The target is a pyridoxamine 5'-phosphate oxidase family protein.

Target sequence: MDDPVASVRRALERNRYMVLGTTEPDGTARLSPVFFTHTDARTFYWVSSPDAQHSRNLTARPKVSLVIFDGDKPPVEDKDAVYISATAEQVPDEELEATCPTAFTDSERRGARAFTPHELTGDADLRLYRATAQTHEIHLRGKDPANKKNVDTRLRVDLP

Starting binder: LSKSYRSLEAIRNRLFARYPEAIPRPGGLPDVEVVQRPAERAAESGLLSPRDARRVADLAFFDPESYADIAERYLRSQ

The two are predicted to dock like this:
């Protein structure tokens, strides 16, 4: 069995977009791809329009789900997927000066520009959002020796 | 919707009218590189200010669902 913590880290490193799961007013799930960054798989950041439906959803109902997965790999290769339960919020304006350096530390390496606090407040198009992870799960194949069920399932991962 | 969002709609409409390749396929997400190139050309030619070109490119890159939603409204209005 591969190291579960390494599986989480690989999924996050190899993928620039995550699927953000939010809840519509009627309880329906909404799935929205966003470019993301993270700190140690614990805090996830993205930039979105506050007028977007997924932004309105999480503002009203802050419990969200995140999925990051290797979608473009042949079936025979090891594919990593991370499933995360989290609580999301818009980063408050007064926290932007302290938060932006952390949120955008790796942006250039990942092919994205960084934002300044002024670009994320007032009449700006976009805001900074963050999600604080509560749980991490990975995909565990049925044939994995650690899988007692012999069917594909999820394994809870406790990060160090 | 905010004034900023309506302003993005107007900017996007000008971009789409000149560079229809920046319009994503129906139900699809935008190809970021395909949007970035027309936005750069729009800034160079004066169709959009450099700031407005960055605004539309940023939307496509960071919030592709919002960019696609704007494109669908444009296509319905034609």
């Amino acid at each position: 069995m591969d190291d579960p913590v390494a599986s989480v880290r690989r999924a996050l490193e190899r993928n620039r977009y995550m699927v953000l799961g939010t809840t519509e007013p009627d309880g329906t799930a909404r799935l929205s791809p966003v470019f993301f960054t993270h700190t140690d798989a614990r805090t996830f950041y993205w930039v979105s329009s506050p007028d977007a439906q997924h932004s309105r959803n999480l503002t009203a109902r802050p419990k969200v789900s995140l999925v990051i997965f290797d979608g473009d790999k042949p079936p025979v290769e090891d594919k990593d997927a991370v499933y995360i339960s989290a609580t999301a919020e818009q980063v408050p304006d007064e926290e932007l000066e302290a938060t932006c350096p952390t949120a955008f530390t790796d942006s250039e390496r990942r092919g994205a520009r960084a934002f300044t606090p002024h670009e994320l407040t007032g009449d700006a198009d976009l805001r900074l959002y963050r999600a604080t992870a509560q749980t991490h799960e990975i995909h565990l194949r049925g044939k994995d020796p650690a899988n007692k069920k012999n069917v594909d399932t999820r394994l809870r991962v406790d990060l160090p | 919707l905010s004034k900023s969002y309506r302003s993005l709609e107007a900017i996007r409409n000008r971009l789409f009218a000149r560079y229809p390749e920046a319009i994503p396929r129906p139900g699809g997400l935008p190809d970021v590189e395909v949007v970035q190139r027309p936005a750069e050309r729009a800034a160079e030619s004066g169709l959009l200010s450099p700031r407005d070109a960055r605004r539309v490119a940023d939307l496509a890159f960071f919030d592709p669902e919002s960019y696609a939603d704007i494109a669908e409204r444009y296509l319905r209005s034609q």

All structures here are computed models of the target with its binder, and every outcome is a prediction drawn from them rather than a measurement.

## Step 1: L29E/D63L

L29E/D63L ranks far lower than the starting design. In the original binder, loop residue Leu29 rests against target Pro33, while Asp63, just before helix 4, touches target Ser48 and hydrogen bonds to His54 and the Ser49 backbone. The variant cannot be placed reliably on the target. Both replacements reverse the local polarity, so either could be responsible.

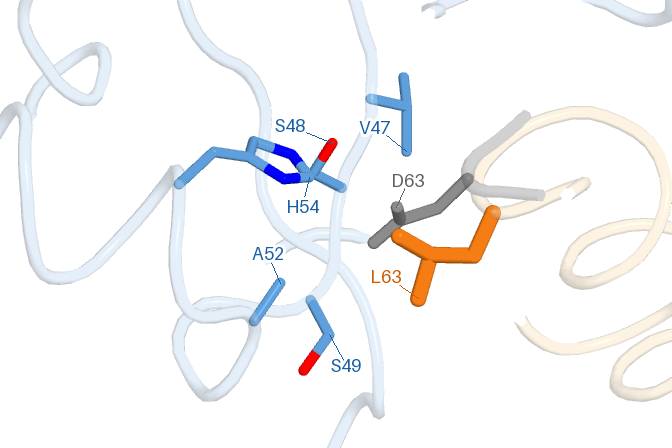
D63L beside target Ser48, Ser49 and His54, with the old side chain gray, the new one orange and target residues blue. Here and below, any dashes link polar atoms that lie close in one sampled model; the discussion ignores those that don't recur across predictions.

## Step 2: S4R/F62W

The predicted effect of S4R/F62W is negative. Binder Phe62, in helix 3, nestles among target Phe35, Val47, Ala112, Arg113 and Phe115. Tryptophan reaches Trp46 and Phe104 but leaves Arg113. In helix 1, Arg4 trades serine's hydrogen bond to target Asp125 for one to the Ala124 backbone, and brings its positive charge near Arg127. Crowding and repulsion are both plausible causes.

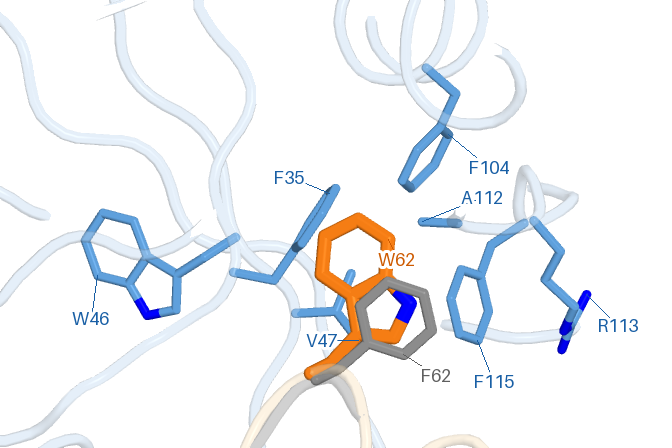
F62W among target Phe35, Trp46, Val47, Phe104 and Phe115.

## Step 3: S4L/D58S

S4L/D58S is predicted to be tolerated, with no gain. Leu4 lies against target Asp51 and Asp125 without hydrogen bonding, and binder Tyr5 and Leu8 lose their contacts with those aspartates. In helix 3, Asp58's salt bridge to target Arg113 becomes a serine hydrogen bond, which may be an adequate substitute. The starting design remains the incumbent.

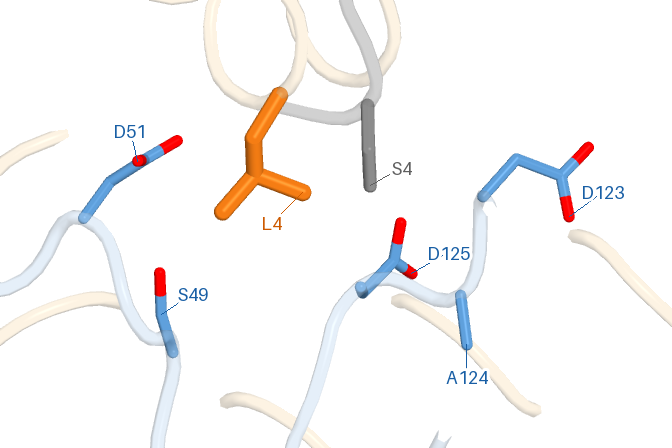
S4L near target Asp51 and Asp125.

## Step 4: D58L/F61M

D58L/F61M scores below the incumbent. Leu58 packs against target Arg113 and Phe115 but offers the arginine no polar partner. Also in helix 3, Met61 keeps the backbone hydrogen bond to target Tyr17 and the contact with Ala112, but misses Phe35. Binder Asp63 loses its bond to target His54 too. The cost can't be assigned to one replacement.

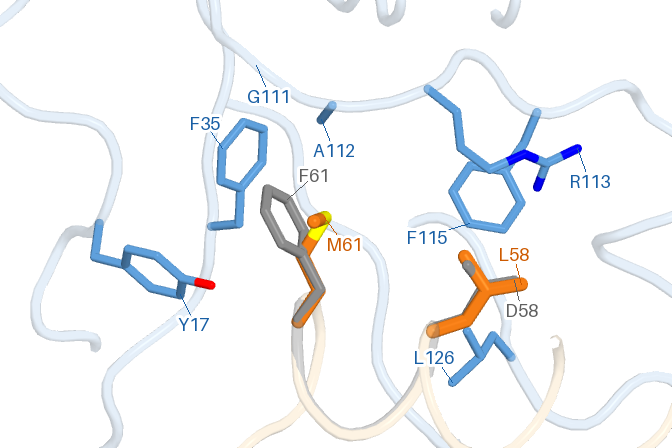
D58L and F61M with target Tyr17, Phe35, Ala112, Arg113 and Phe115.

## Step 5: D58I/L59Y

D58I/L59Y is predicted to be severely damaging, and no dependable binding arrangement emerges. Isoleucine cannot reproduce Asp58's salt bridge with target Arg113. Next along helix 3, Leu59 only grazes target Leu126, and tyrosine may be too bulky there. A second nonpolar residue at 58 has now fared poorly, though again with a companion.

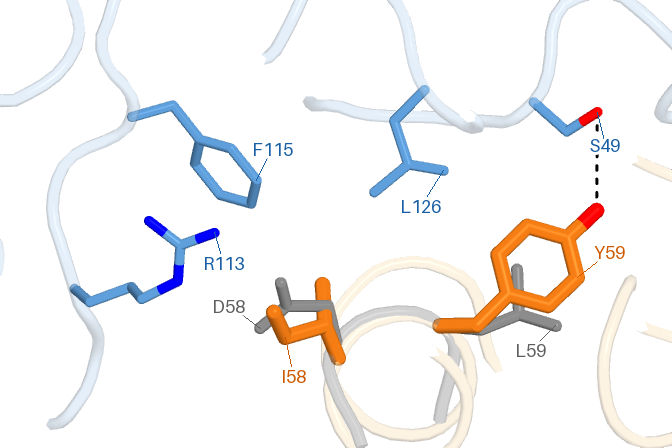
D58I and L59Y near target Arg113, Phe115 and Leu126.

## Step 6: P64A/S66N

P64A/S66N, both in helix 4, ranks much lower. Binder Pro64 sits against target Tyr17 and Pro33, whereas alanine holds no lasting contact. Asn66 packs against target Ala52, which serine merely brushed. Nearby, the binder loses Phe61's bond to Tyr17, Phe62's contact with Phe35 and Asp63's bond to His54. Proline's rigidity may organize this stretch, although asparagine could also disturb it.

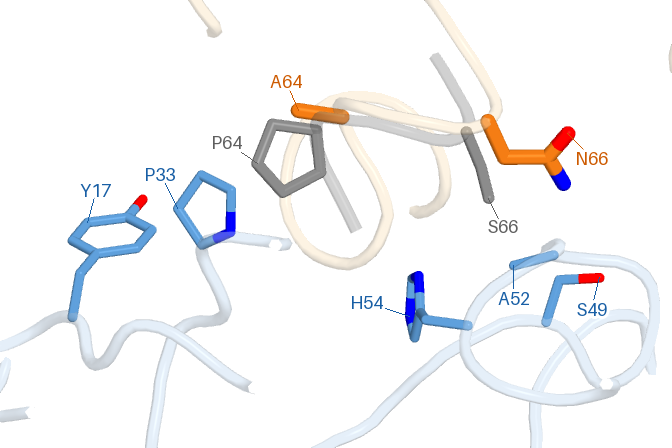
P64A and S66N with target Tyr17, Pro33 and Ala52.

## Step 7: L1M/F61I

L1M/F61I is predicted to be harmless, ranking about level with the incumbent. Neither residue at the binder's N-terminus engages the target steadily. Ile61 retains the backbone bond to target Tyr17 but gives up Phe35 and Ala112, and binder Ser2, Ser4 and Tyr5 lose their contacts. This suggests that the ring at 61 and those N-terminal contacts are dispensable.

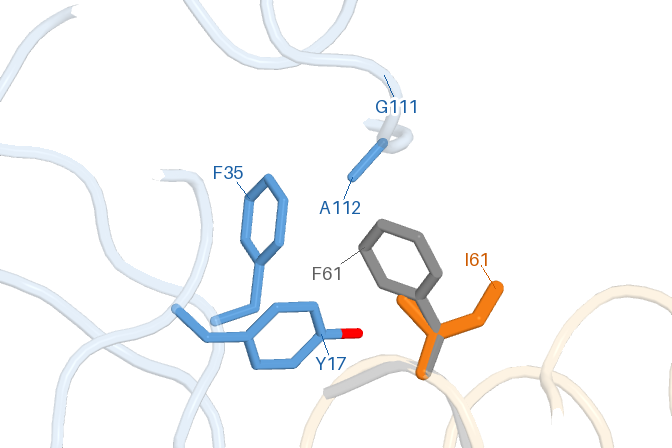
F61I beside target Tyr17, Phe35 and Ala112.

## Step 8: L1M/F62W

L1M/F62W is predicted to be harmful. Met1 again makes no stable contact. Trp62 reaches target Trp46 and Phe104 and adds a backbone hydrogen bond with Phe35, but binder Asp63 loses the Ser49 backbone and Pro64 loses Pro33. Since Met1 was tolerated in step 7 and both tryptophan variants rank lower, Trp62 is the likely cause, perhaps by displacing its neighbours.

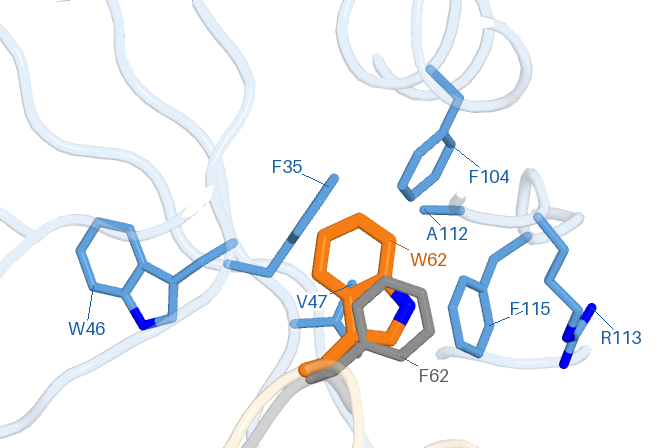
F62W with target Phe35, Trp46, Phe104 and Ala112.

## Step 9: S2Q/E65A

S2Q/E65A scores about even with the incumbent. In the N-terminal loop, Gln2 drops serine's hydrogen bond to target Asp51. Glu65, in helix 4, loses its salt bridge to target Arg30 and hydrogen bond to Ser32. Alanine instead packs against Ser32 and Pro33 and forms a backbone hydrogen bond with Pro33, which may compensate.

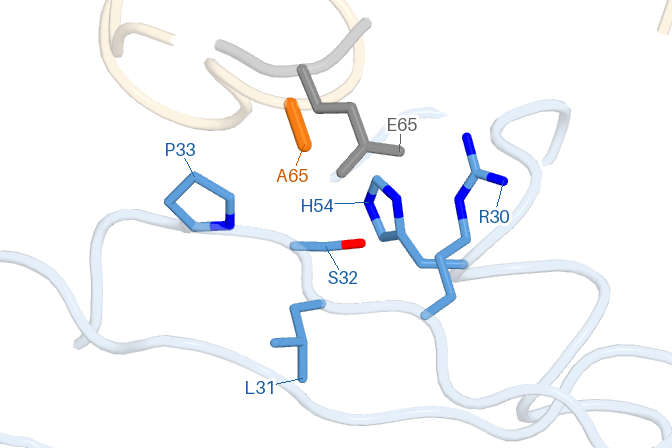
E65A near target Arg30, Ser32 and Pro33.

## Step 10: S4R/L8R

The predicted effect of S4R/L8R, both in helix 1, is neutral. Arg4 forms a salt bridge with target Asp51, still near the like-charged Arg127. Where Leu8 simply touched target Asp125, Arg8 pairs with both Asp123 and Asp125, while binder Arg55 switches from Asp125 to Asp123. Arginine suits these acidic residues, but exposed salt bridges often gain little over contact with water.

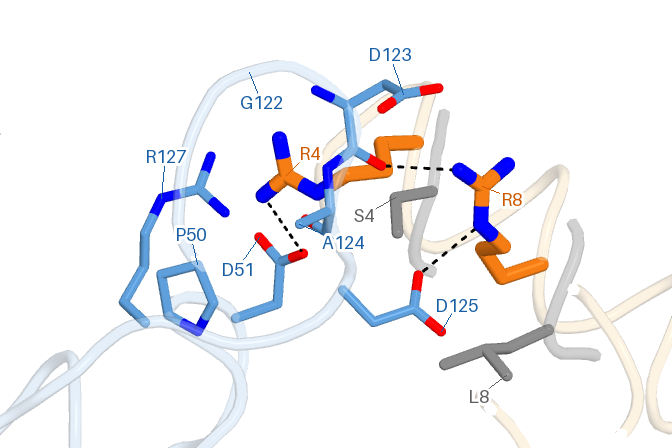
S4R and L8R with target Asp51, Asp123, Asp125 and Arg127.

## Step 11: S4P/E65R

S4P/E65R is predicted to be tolerated, with little change in rank. Pro4 has no persistent contact, and binder Ser2 and Tyr5 let go of target Asp51. Arg65 turns the salt bridge with target Arg30 into a meeting of like charges, but hydrogen bonds to the Leu31 backbone and still touches Ser32. The negative charge at 65 appears optional.

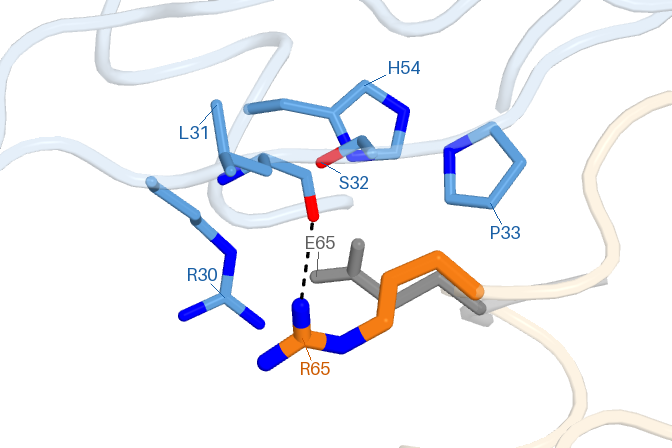
E65R beside target Arg30, Leu31 and Ser32.

## Step 12: L1F/L75R

L1F/L75R ranks higher and becomes the incumbent. Neither the N-terminal residue nor position 75, late in helix 4, contacts the target steadily before or after replacement. The contacts don't explain the gain, and either replacement could contribute. Both are carried forward.

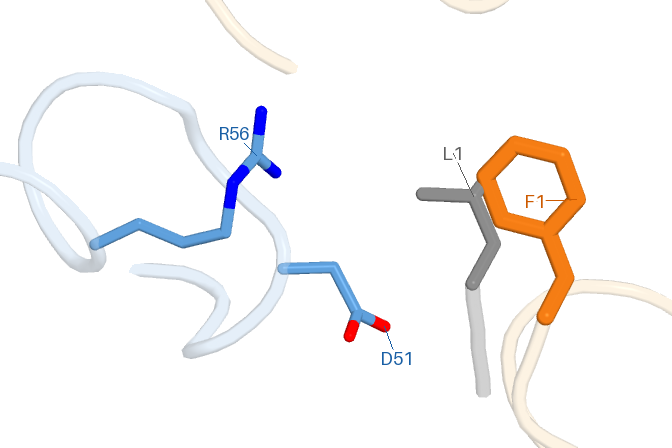
L1F with target Asp51 and Arg56.

## Step 13: R54Q/R55M

R54Q/R55M, in helix 3, scores below the new incumbent. Gln54 removes a positive charge near target Arg113, while Met55 reduces the salt bridge with target Asp125 to simple packing. New salt bridges form elsewhere, but binder Leu29 loses Pro33 and Asp63 loses the Ser49 backbone. Losing Arg55's charge may outweigh any relief at 54, though neither is tested alone.

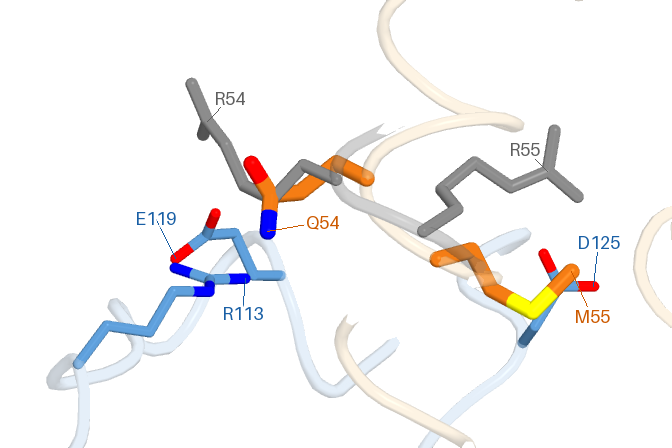
R54Q and R55M near target Arg113 and Asp125.

## Step 14: F61Y/D63S

The predicted effect of F61Y/D63S is strongly negative. Tyr61 preserves phenylalanine's contacts and adds a hydrogen bond to the target's Gly111 backbone. Ser63 still touches target Ser48 but forms neither of aspartate's bonds to Ser49 and His54. That makes the shorter, uncharged serine the more likely cause, in keeping with step 1.

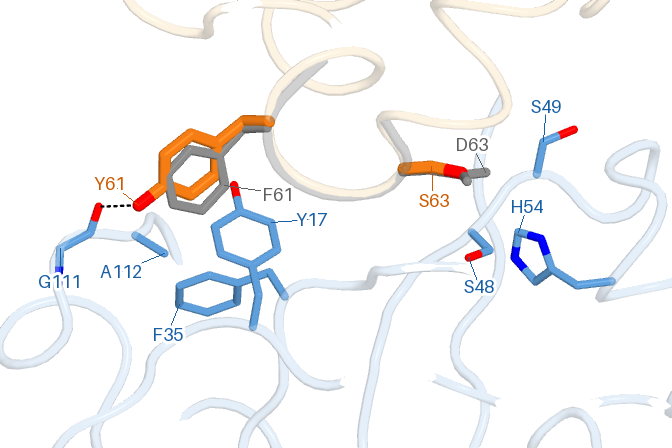
F61Y and D63S with target Tyr17, Ser49, His54 and Gly111.

## Step 15: R12M/P38A

R12M/P38A is predicted to be advantageous, and both replacements join the incumbent. Position 12 in helix 1 and position 38 in helix 2 have no steady target contact either way, and binder Asp63 and Glu65 even lose contacts with target His54. Alanine generally suits a helix better than proline, so an effect on the binder's fold is conceivable, but the interface offers no explanation.

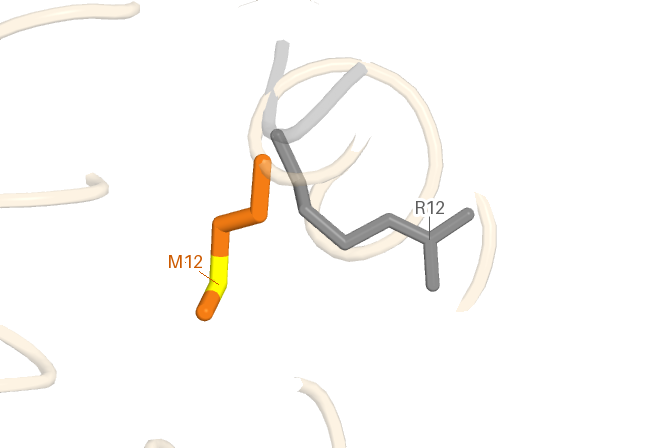
R12M, with no target residue close enough to draw.

## Step 16: S2G/L8F

S2G/L8F ranks neither higher nor lower to any clear degree. Gly2 loses serine's hydrogen bonds to target Asp51, though binder Lys3 makes one through its backbone. Phe8 extends leucine's contact with target Asp125 to Leu126, and binder Ser4 shifts toward target Ser49 and Pro50. The N-terminal region seems to exchange one set of contacts for another.

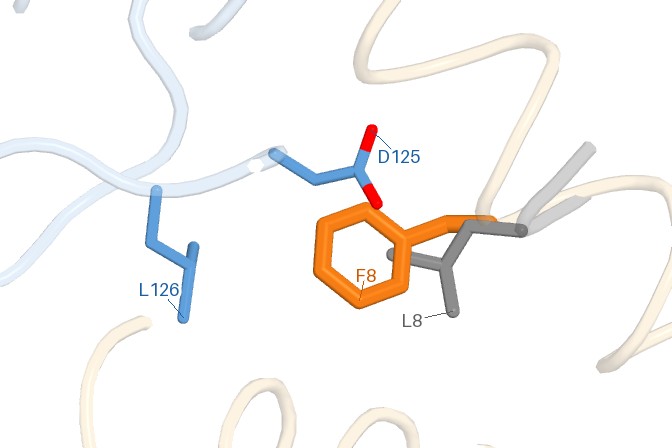
L8F against target Asp125 and Leu126.

## Step 17: F61Y/E65D

F61Y/E65D is predicted to be harmless but no more helpful, so the incumbent stays. Tyr61 again reaches the target's Gly111 backbone. Asp65 keeps glutamate's salt bridge to target Arg30 and hydrogen bonds to Ser32 and His54. Binder Asp63 exchanges its Ser49 bond for one to Ser48. Tolerance of tyrosine here points more firmly to D63S as the problem in step 14.

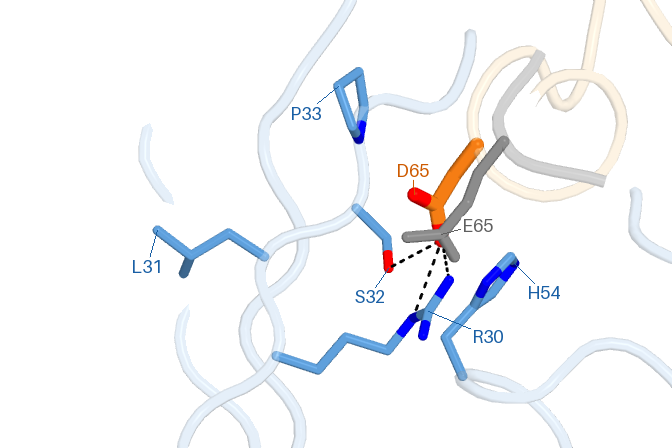
E65D with target Arg30, Ser32, Pro33 and His54.

## What the predictions favor

The best design is L1F/R12M/P38A/L75R, from step 15. It ranks far higher than the start and has a confidently modelled interface. Of its replacements, only Phe1 touches the target in the final model, against Asp51.

Final binder: FSKSYRSLEAIMNRLFARYPEAIPRPGGLPDVEVVQRAAERAAESGLLSPRDARRVADLAFFDPESYADIAERYRRSQ

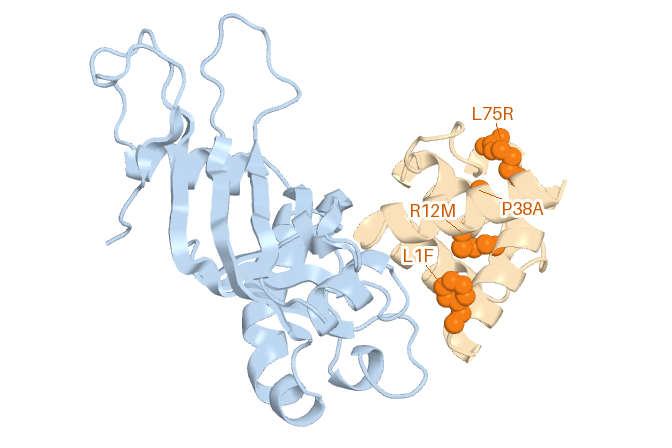
The final complex, with the target pale blue, the binder pale orange and side chains that differ from the start as orange spheres.

The predictions favor preserving the binder's junction between helices 3 and 4: phenylalanine at 62 among target Phe35, Val47, Ala112 and Phe115, aspartate at 63 beside Ser48 and Ser49, and proline at 64 against Tyr17 and Pro33. They also lean toward a hydrogen bond acceptor at 58 for target Arg113 and a positive charge at 55 for Asp125. Because replacements come in pairs, these preferences are inferences.

Binder position 61 keeps its backbone bond to target Tyr17 with phenylalanine, isoleucine or tyrosine at no evident cost. Positions 2, 4, 8 and 65 accept varied chemistry, and extra contacts there bring no predicted gain. The models argue for avoiding tryptophan at 62, nonpolar residues at 58 and the loss of Asp63 or Pro64, and for leaving that central patch intact while varying positions outside it.